Side-chain replacements in a nanobody against a DUF4939 domain protein

The target was the DUF4939 domain-containing protein from Salvator merianae: MRGCPEHAAGDHHPPMTSQEKPTPKLLLLPEKFDGSRDQLPAFLAQAQLYMQLRPEDFPSDHVKVAFLIGHLTGPAAKWAMPYLLQPSPLLANLNGFMQAMRETWGDPVQAETANRQVR

Starting nanobody, numbered sequentially along the chain: EVQLVESGGGVVQPGGSLRLSCVASRIDISDSRMAWYRQTPGNQRDWLATILSYDIKTYADSVKGRFTVSRDNAKNTVYLQMNSLRPEDTALYYCRDSDRGYWGQGTLVTVSS

All structures and binding effects here were computed, not measured.

1. The first design put tyrosine in place of the binder's Asp99, a CDR3 residue that only grazed target Tyr50. Predicted affinity fell far below the reference, initially the starting nanobody. No reliable binding pose emerged, and the old residue's slight contact did not explain why.

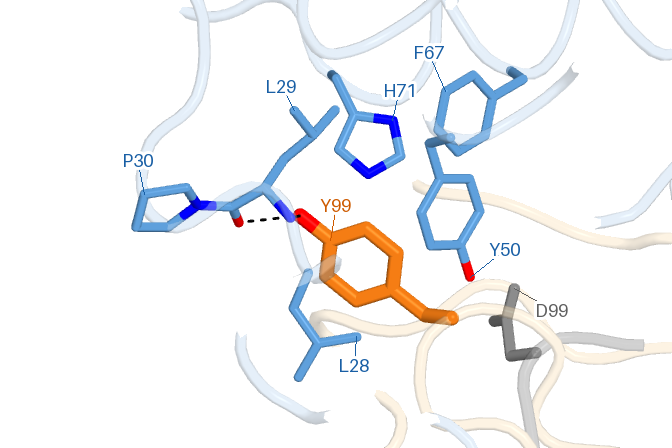
Tyrosine (orange) in place of Asp99 (gray), with target residues in blue, including Tyr50, Phe67 and His71. Each close-up shows one of several predicted models, with close polar atoms joined by dashes; a bond that most other predictions lack is treated as absent in the text.

2. Next came phenylalanine in place of CDR2's Tyr54, which lay against target Ile69, Gly70 and Met81 and hydrogen-bonded to the Leu72 backbone. The swap left a weaker predicted binder. In a shifted pose, the ring met target Gly70, Ala77 and Met81. Losing the hydroxyl, and with it the hydrogen bond, was the likely cost.

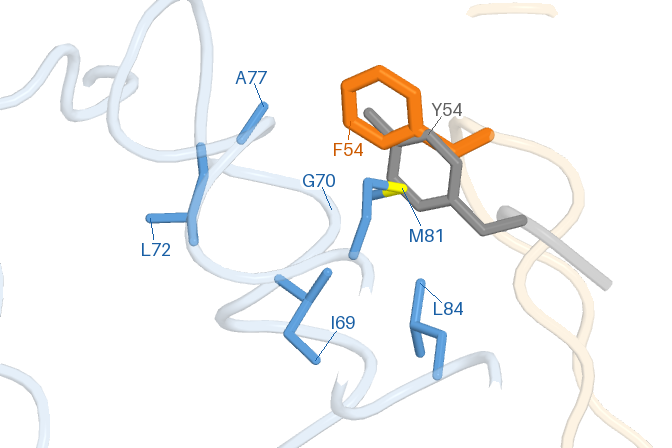
Phenylalanine in place of Tyr54, with target Ile69, Gly70, Leu72, Ala77 and Met81.

3. With aspartate in place of the same Tyr54, the binder ranked far below the reference in predicted binding. It had no dependable pose. A short, charged side chain probably could not cover the nonpolar surface around target Ile69 and Met81.

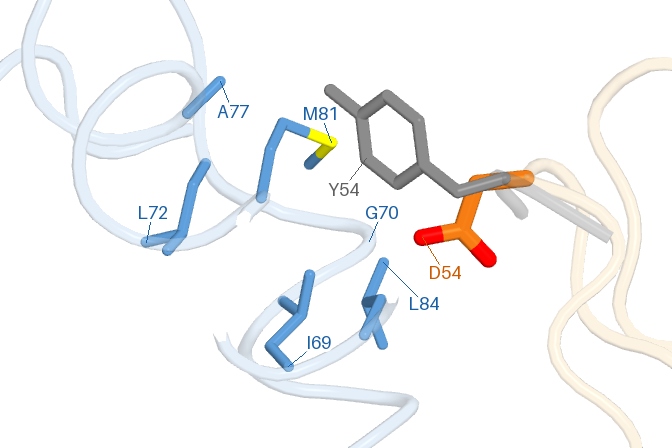
Aspartate in place of Tyr54, overlaid on the earlier pose, with target Ile69, Leu72 and Met81.

4. This design had asparagine in place of CDR2's Ser53, which just brushed target Gly70. The call was that binding went down. The pose moved, and asparagine rested on Gly70 and hydrogen-bonded to its backbone, so the added contact did not account for the result.

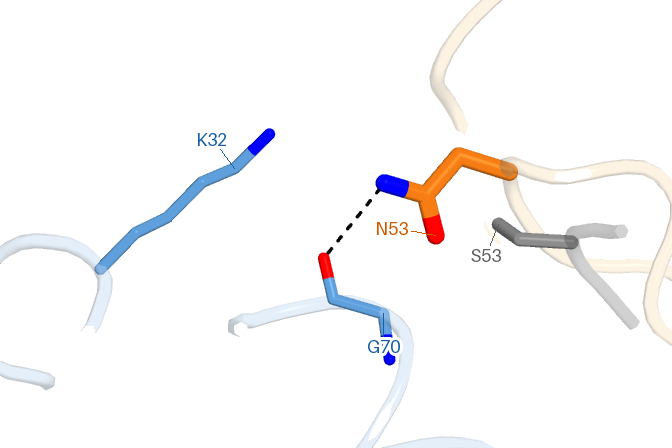
Asparagine in place of Ser53, with target Lys32 and Gly70.

5. Two replacements came together: phenylalanine in place of CDR1's Arg33, and tyrosine in place of CDR3's Arg100. Arg33 had hydrogen-bonded to target Tyr50 and leaned on Phe67, while Arg100 had no lasting contact. With both applied, predicted binding went up, and this became the reference.

In the new pose, Phe33 nestled against target Asp57, Phe58, Val63 and Phe67, and Tyr100 met target Lys25. Binder Thr50 reached target Val63, and the backbone of binder Ser98 hydrogen-bonded to target Arg54, which also lay near the like-charged binder Arg96. A ring plausibly suited the largely hydrophobic patch, but neither replacement could be credited alone.

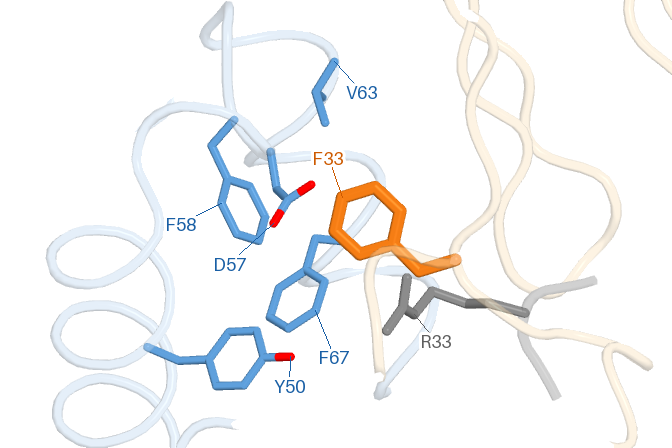
Phenylalanine in place of Arg33, with target Tyr50, Asp57, Phe58, Val63 and Phe67.

6. The next design carried arginine in place of Ser53, which now sat against target Gly70. Predicted affinity improved, making this the reference. The pose shifted, and Arg53 hydrogen-bonded to the Gly70 backbone and lay along both Gly70 and target Lys32. The long side chain's extra contact may have outweighed having two positive charges close together.

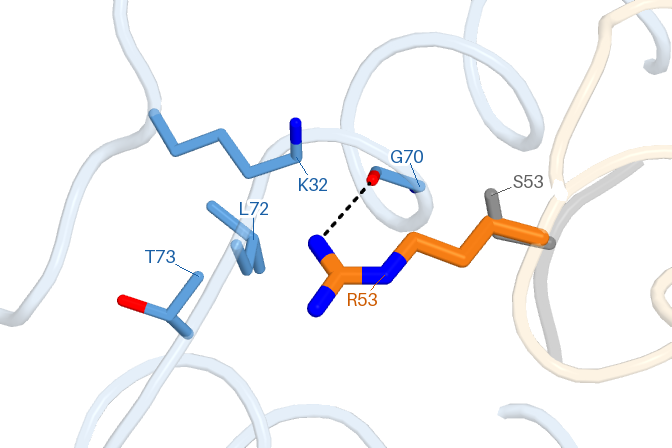
Arginine in place of Ser53, with target Lys32, Gly70, Leu72 and Thr73.

7. In CDR3, glutamate went in place of Arg96 and asparagine in place of Gly101. Arg96 had formed a salt bridge with target Asp57 while close to target Arg54, and Gly101 had skimmed target Leu26. Swapping in the pair left a much weaker predicted binder.

Glu96 bridged to target Arg54 instead, and Asn101 met target Lys25. As the pose moved, binder Phe33 lost target Asp57 and Val63, and binder Tyr37 traded its hydrogen bond to the target's Glu56 backbone for one to Asp57. That disruption may have cost more than the new salt bridge returned, though the two replacements' effects could not be separated.

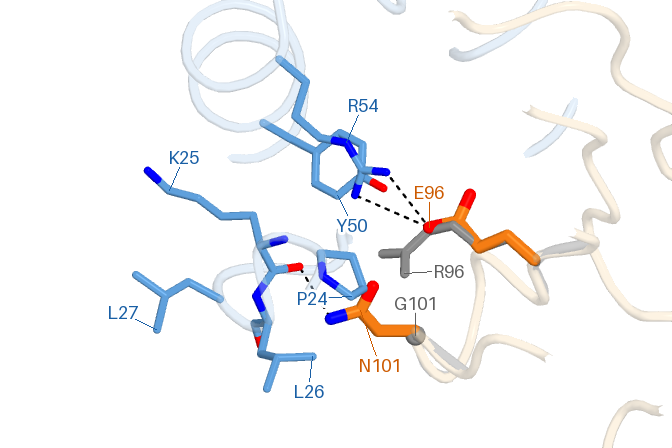
Glutamate in place of Arg96 and asparagine in place of Gly101, with the old binder overlaid on the new pose, near target Lys25, Leu26 and Arg54.

8. Asparagine went in place of Arg53, which had touched target Lys32 and Gly70. With it, the binder ranked below the reference in predicted binding. In a shifted pose, Asn53 kept the Gly70 contact and backbone hydrogen bond but missed Lys32. This suggested that arginine's reach mattered more than the hydrogen bond.

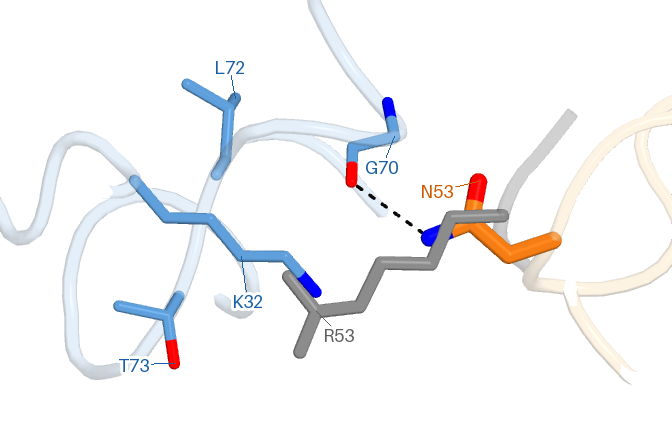
Asparagine in place of Arg53, with target Lys32 and Gly70.

9. This design paired phenylalanine in place of Tyr100, which rested on target Lys25, with arginine in place of Gly101, which had slight contact with target Leu26. The call was that binding went sharply down. No trustworthy pose was found, so the cause stayed unclear. Both unsuccessful CDR3 pairs replaced Gly101, hinting that its small size or flexibility mattered, but it was never changed alone.

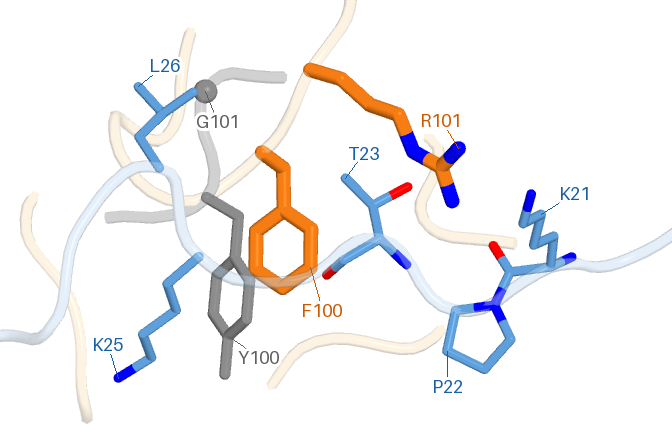
Phenylalanine in place of Tyr100 and arginine in place of Gly101, overlaid on the earlier pose, near target Lys25 and Leu26.

10. Isoleucine went in place of CDR2's Thr50, which touched target Val63. Once it was applied, predicted binding dropped steeply. Ile50 still met Val63, but the pose shifted: binder Phe33 lost Val63, and binder Arg53 lost its hydrogen bond to target Gly70. New hydrogen bonds, from binder Tyr37 to target Asp57 and from the binder's Ser98 backbone to target Tyr50, did not compensate. The extra bulk probably displaced neighbouring contacts.

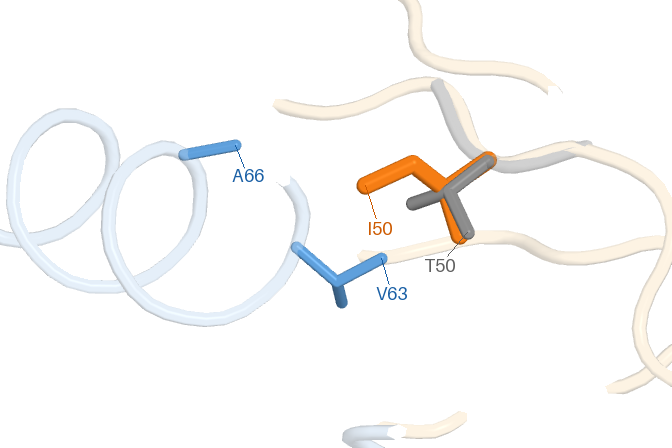
Isoleucine in place of Thr50, with the old binder overlaid on the new pose, near target Val63 and Ala66.

11. Next was aspartate in place of CDR2's Ile56, which sat against target Ala66, Ile69 and Leu84. Predicted affinity was greatly diminished. The model could not place the binder with confidence, probably because this hydrophobic patch offered nothing to repay stripping water from a carboxylate.

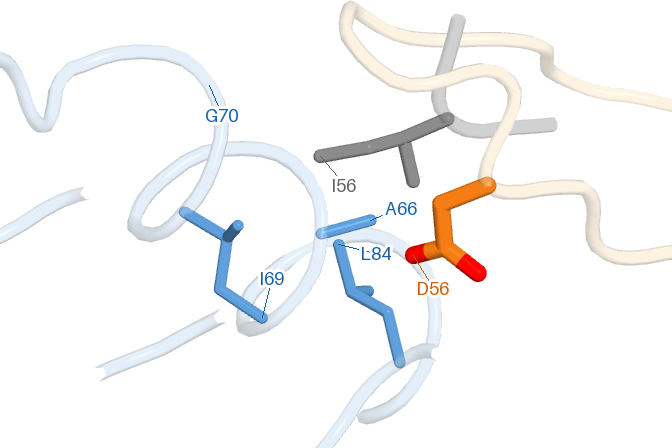
Aspartate in place of Ile56, with target Ala66, Ile69 and Leu84.

12. Aspartate went in place of CDR2's Thr58, which contacted target His62 and Val63. The swap gave a weaker predicted binder. Asp58 kept those contacts and added a hydrogen bond to target Ser60, while binder Arg53 came away from target Lys32. A charge beside the nonpolar Val63 was likely a poor match.

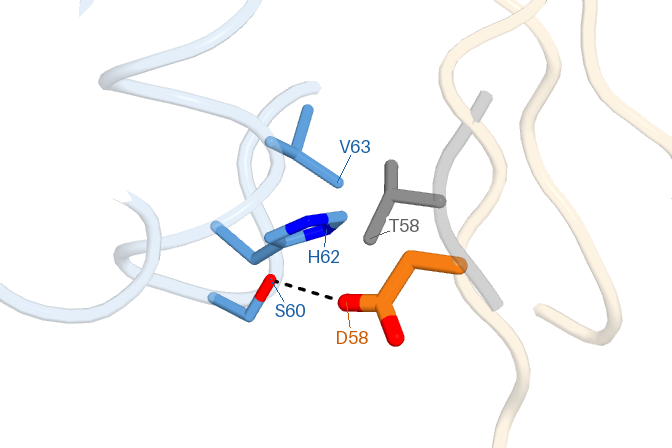
Aspartate in place of Thr58, with target Ser60, His62 and Val63.

13. This design used phenylalanine in place of CDR3's Tyr102, which hydrogen-bonded to target Thr23. With it, the binder ranked about level with the reference in predicted binding, and the reference was kept. The pose moved and Phe102 held no consistent contact, suggesting that the hydrogen bond was worth little.

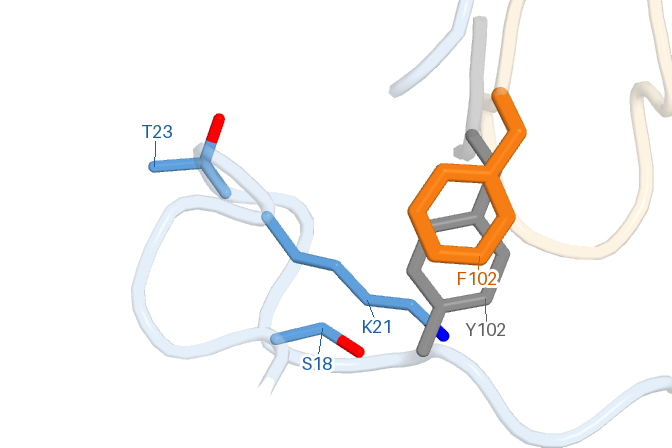
Phenylalanine in place of Tyr102, with target Ser18, Lys21 and Thr23.

14. Threonine in place of Tyr102 removed the ring from the same position by target Thr23. The call was that binding stayed roughly flat, so tyrosine remained. Thr102 made no stable contact, while binder Arg53 gained a hydrogen bond to the target's Leu72 backbone and binder Thr50 lost target Val63. The ring, too, seemed dispensable.

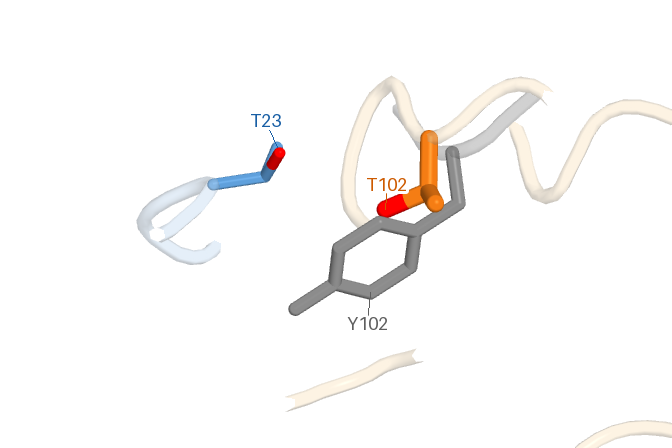
Threonine in place of Tyr102, with target Thr23.

15. Valine went in place of Thr58, against target His62 and Val63. With this applied, predicted binding rose, and the design became the reference. The pose shifted, but Val58 touched the same residues. Valine has nearly threonine's shape, with a methyl for the hydroxyl, which probably suited the surface around Val63 better.

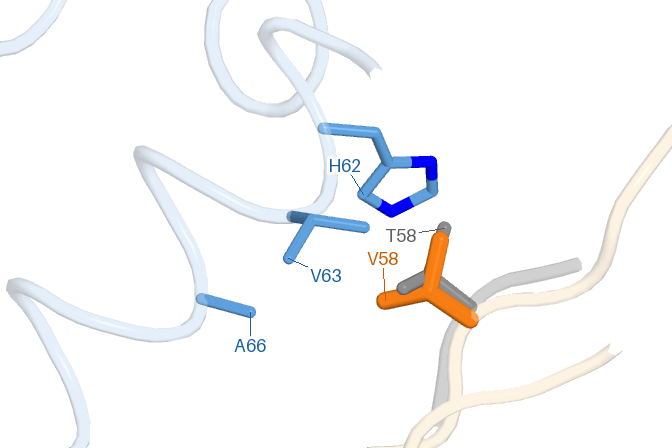
Valine in place of Thr58, with target His62, Val63 and Ala66.

16. Tyrosine then went in place of Val58, at the same contact with target His62 and Val63. Predicted affinity fell far below the reference. Tyr58 still met both, and the binder's Asp99 backbone gained a hydrogen bond to target Tyr50, but binder Arg53 lost target Lys32. The ring may have been too large for the site, although the contacts did not show this directly.

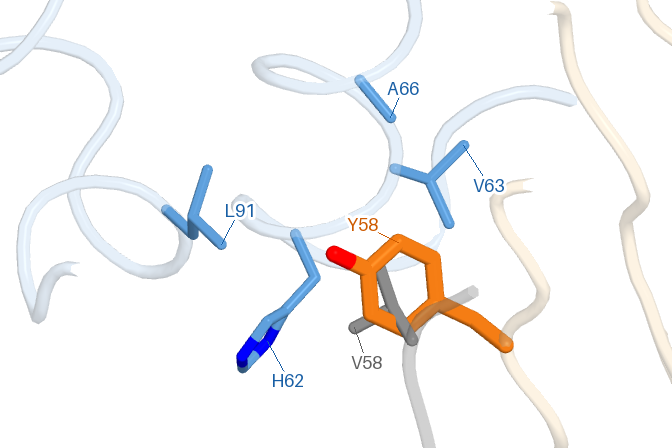
Tyrosine in place of Val58, with target His62, Val63, Ala66 and Leu91.

Design 15 was the best overall, carrying Phe33, Arg53, Val58 and Tyr100. It had a confidently modelled interface and was predicted to bind far better than the starting nanobody.

Final sequence: EVQLVESGGGVVQPGGSLRLSCVASRIDISDSFMAWYRQTPGNQRDWLATILRYDIKVYADSVKGRFTVSRDNAKNTVYLQMNSLRPEDTALYYCRDSDYGYWGQGTLVTVSS

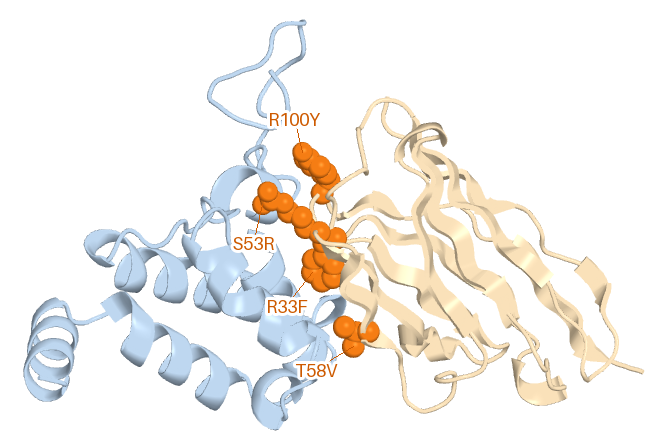
The final complex, with the target pale blue, the binder pale orange and side chains that differ from the start as orange spheres.

The predictions favored a binder that covered the target's helical surface with closely fitting, mostly nonpolar side chains. That meant tyrosine at binder position 54, for both its ring and its hydrogen bond to target Leu72, isoleucine at 56 against target Ala66, Ile69 and Leu84, and a compact valine at 58 against target His62 and Val63. Binder Phe33, introduced together with Tyr100, joined Trp47 and Leu52 in covering the stretch from target Phe58 to Phe67.

Among polar contacts, the favored design had a long arginine at 53 reaching target Lys32 and Gly70, Arg96 and Ser98 engaging target Asp57, and framework Tyr37 bonded to the target's Glu56 backbone. Binder position 102 tolerated both replacements tried.

The predictions argued against aspartate at binder positions 54, 56 or 58, asparagine at 53, isoleucine at 50, and tyrosine at 58 or 99, as well as both CDR3 pairs that replaced Gly101. An added hydrogen bond or salt bridge was no guarantee of better predicted binding, especially when established contacts were lost with it.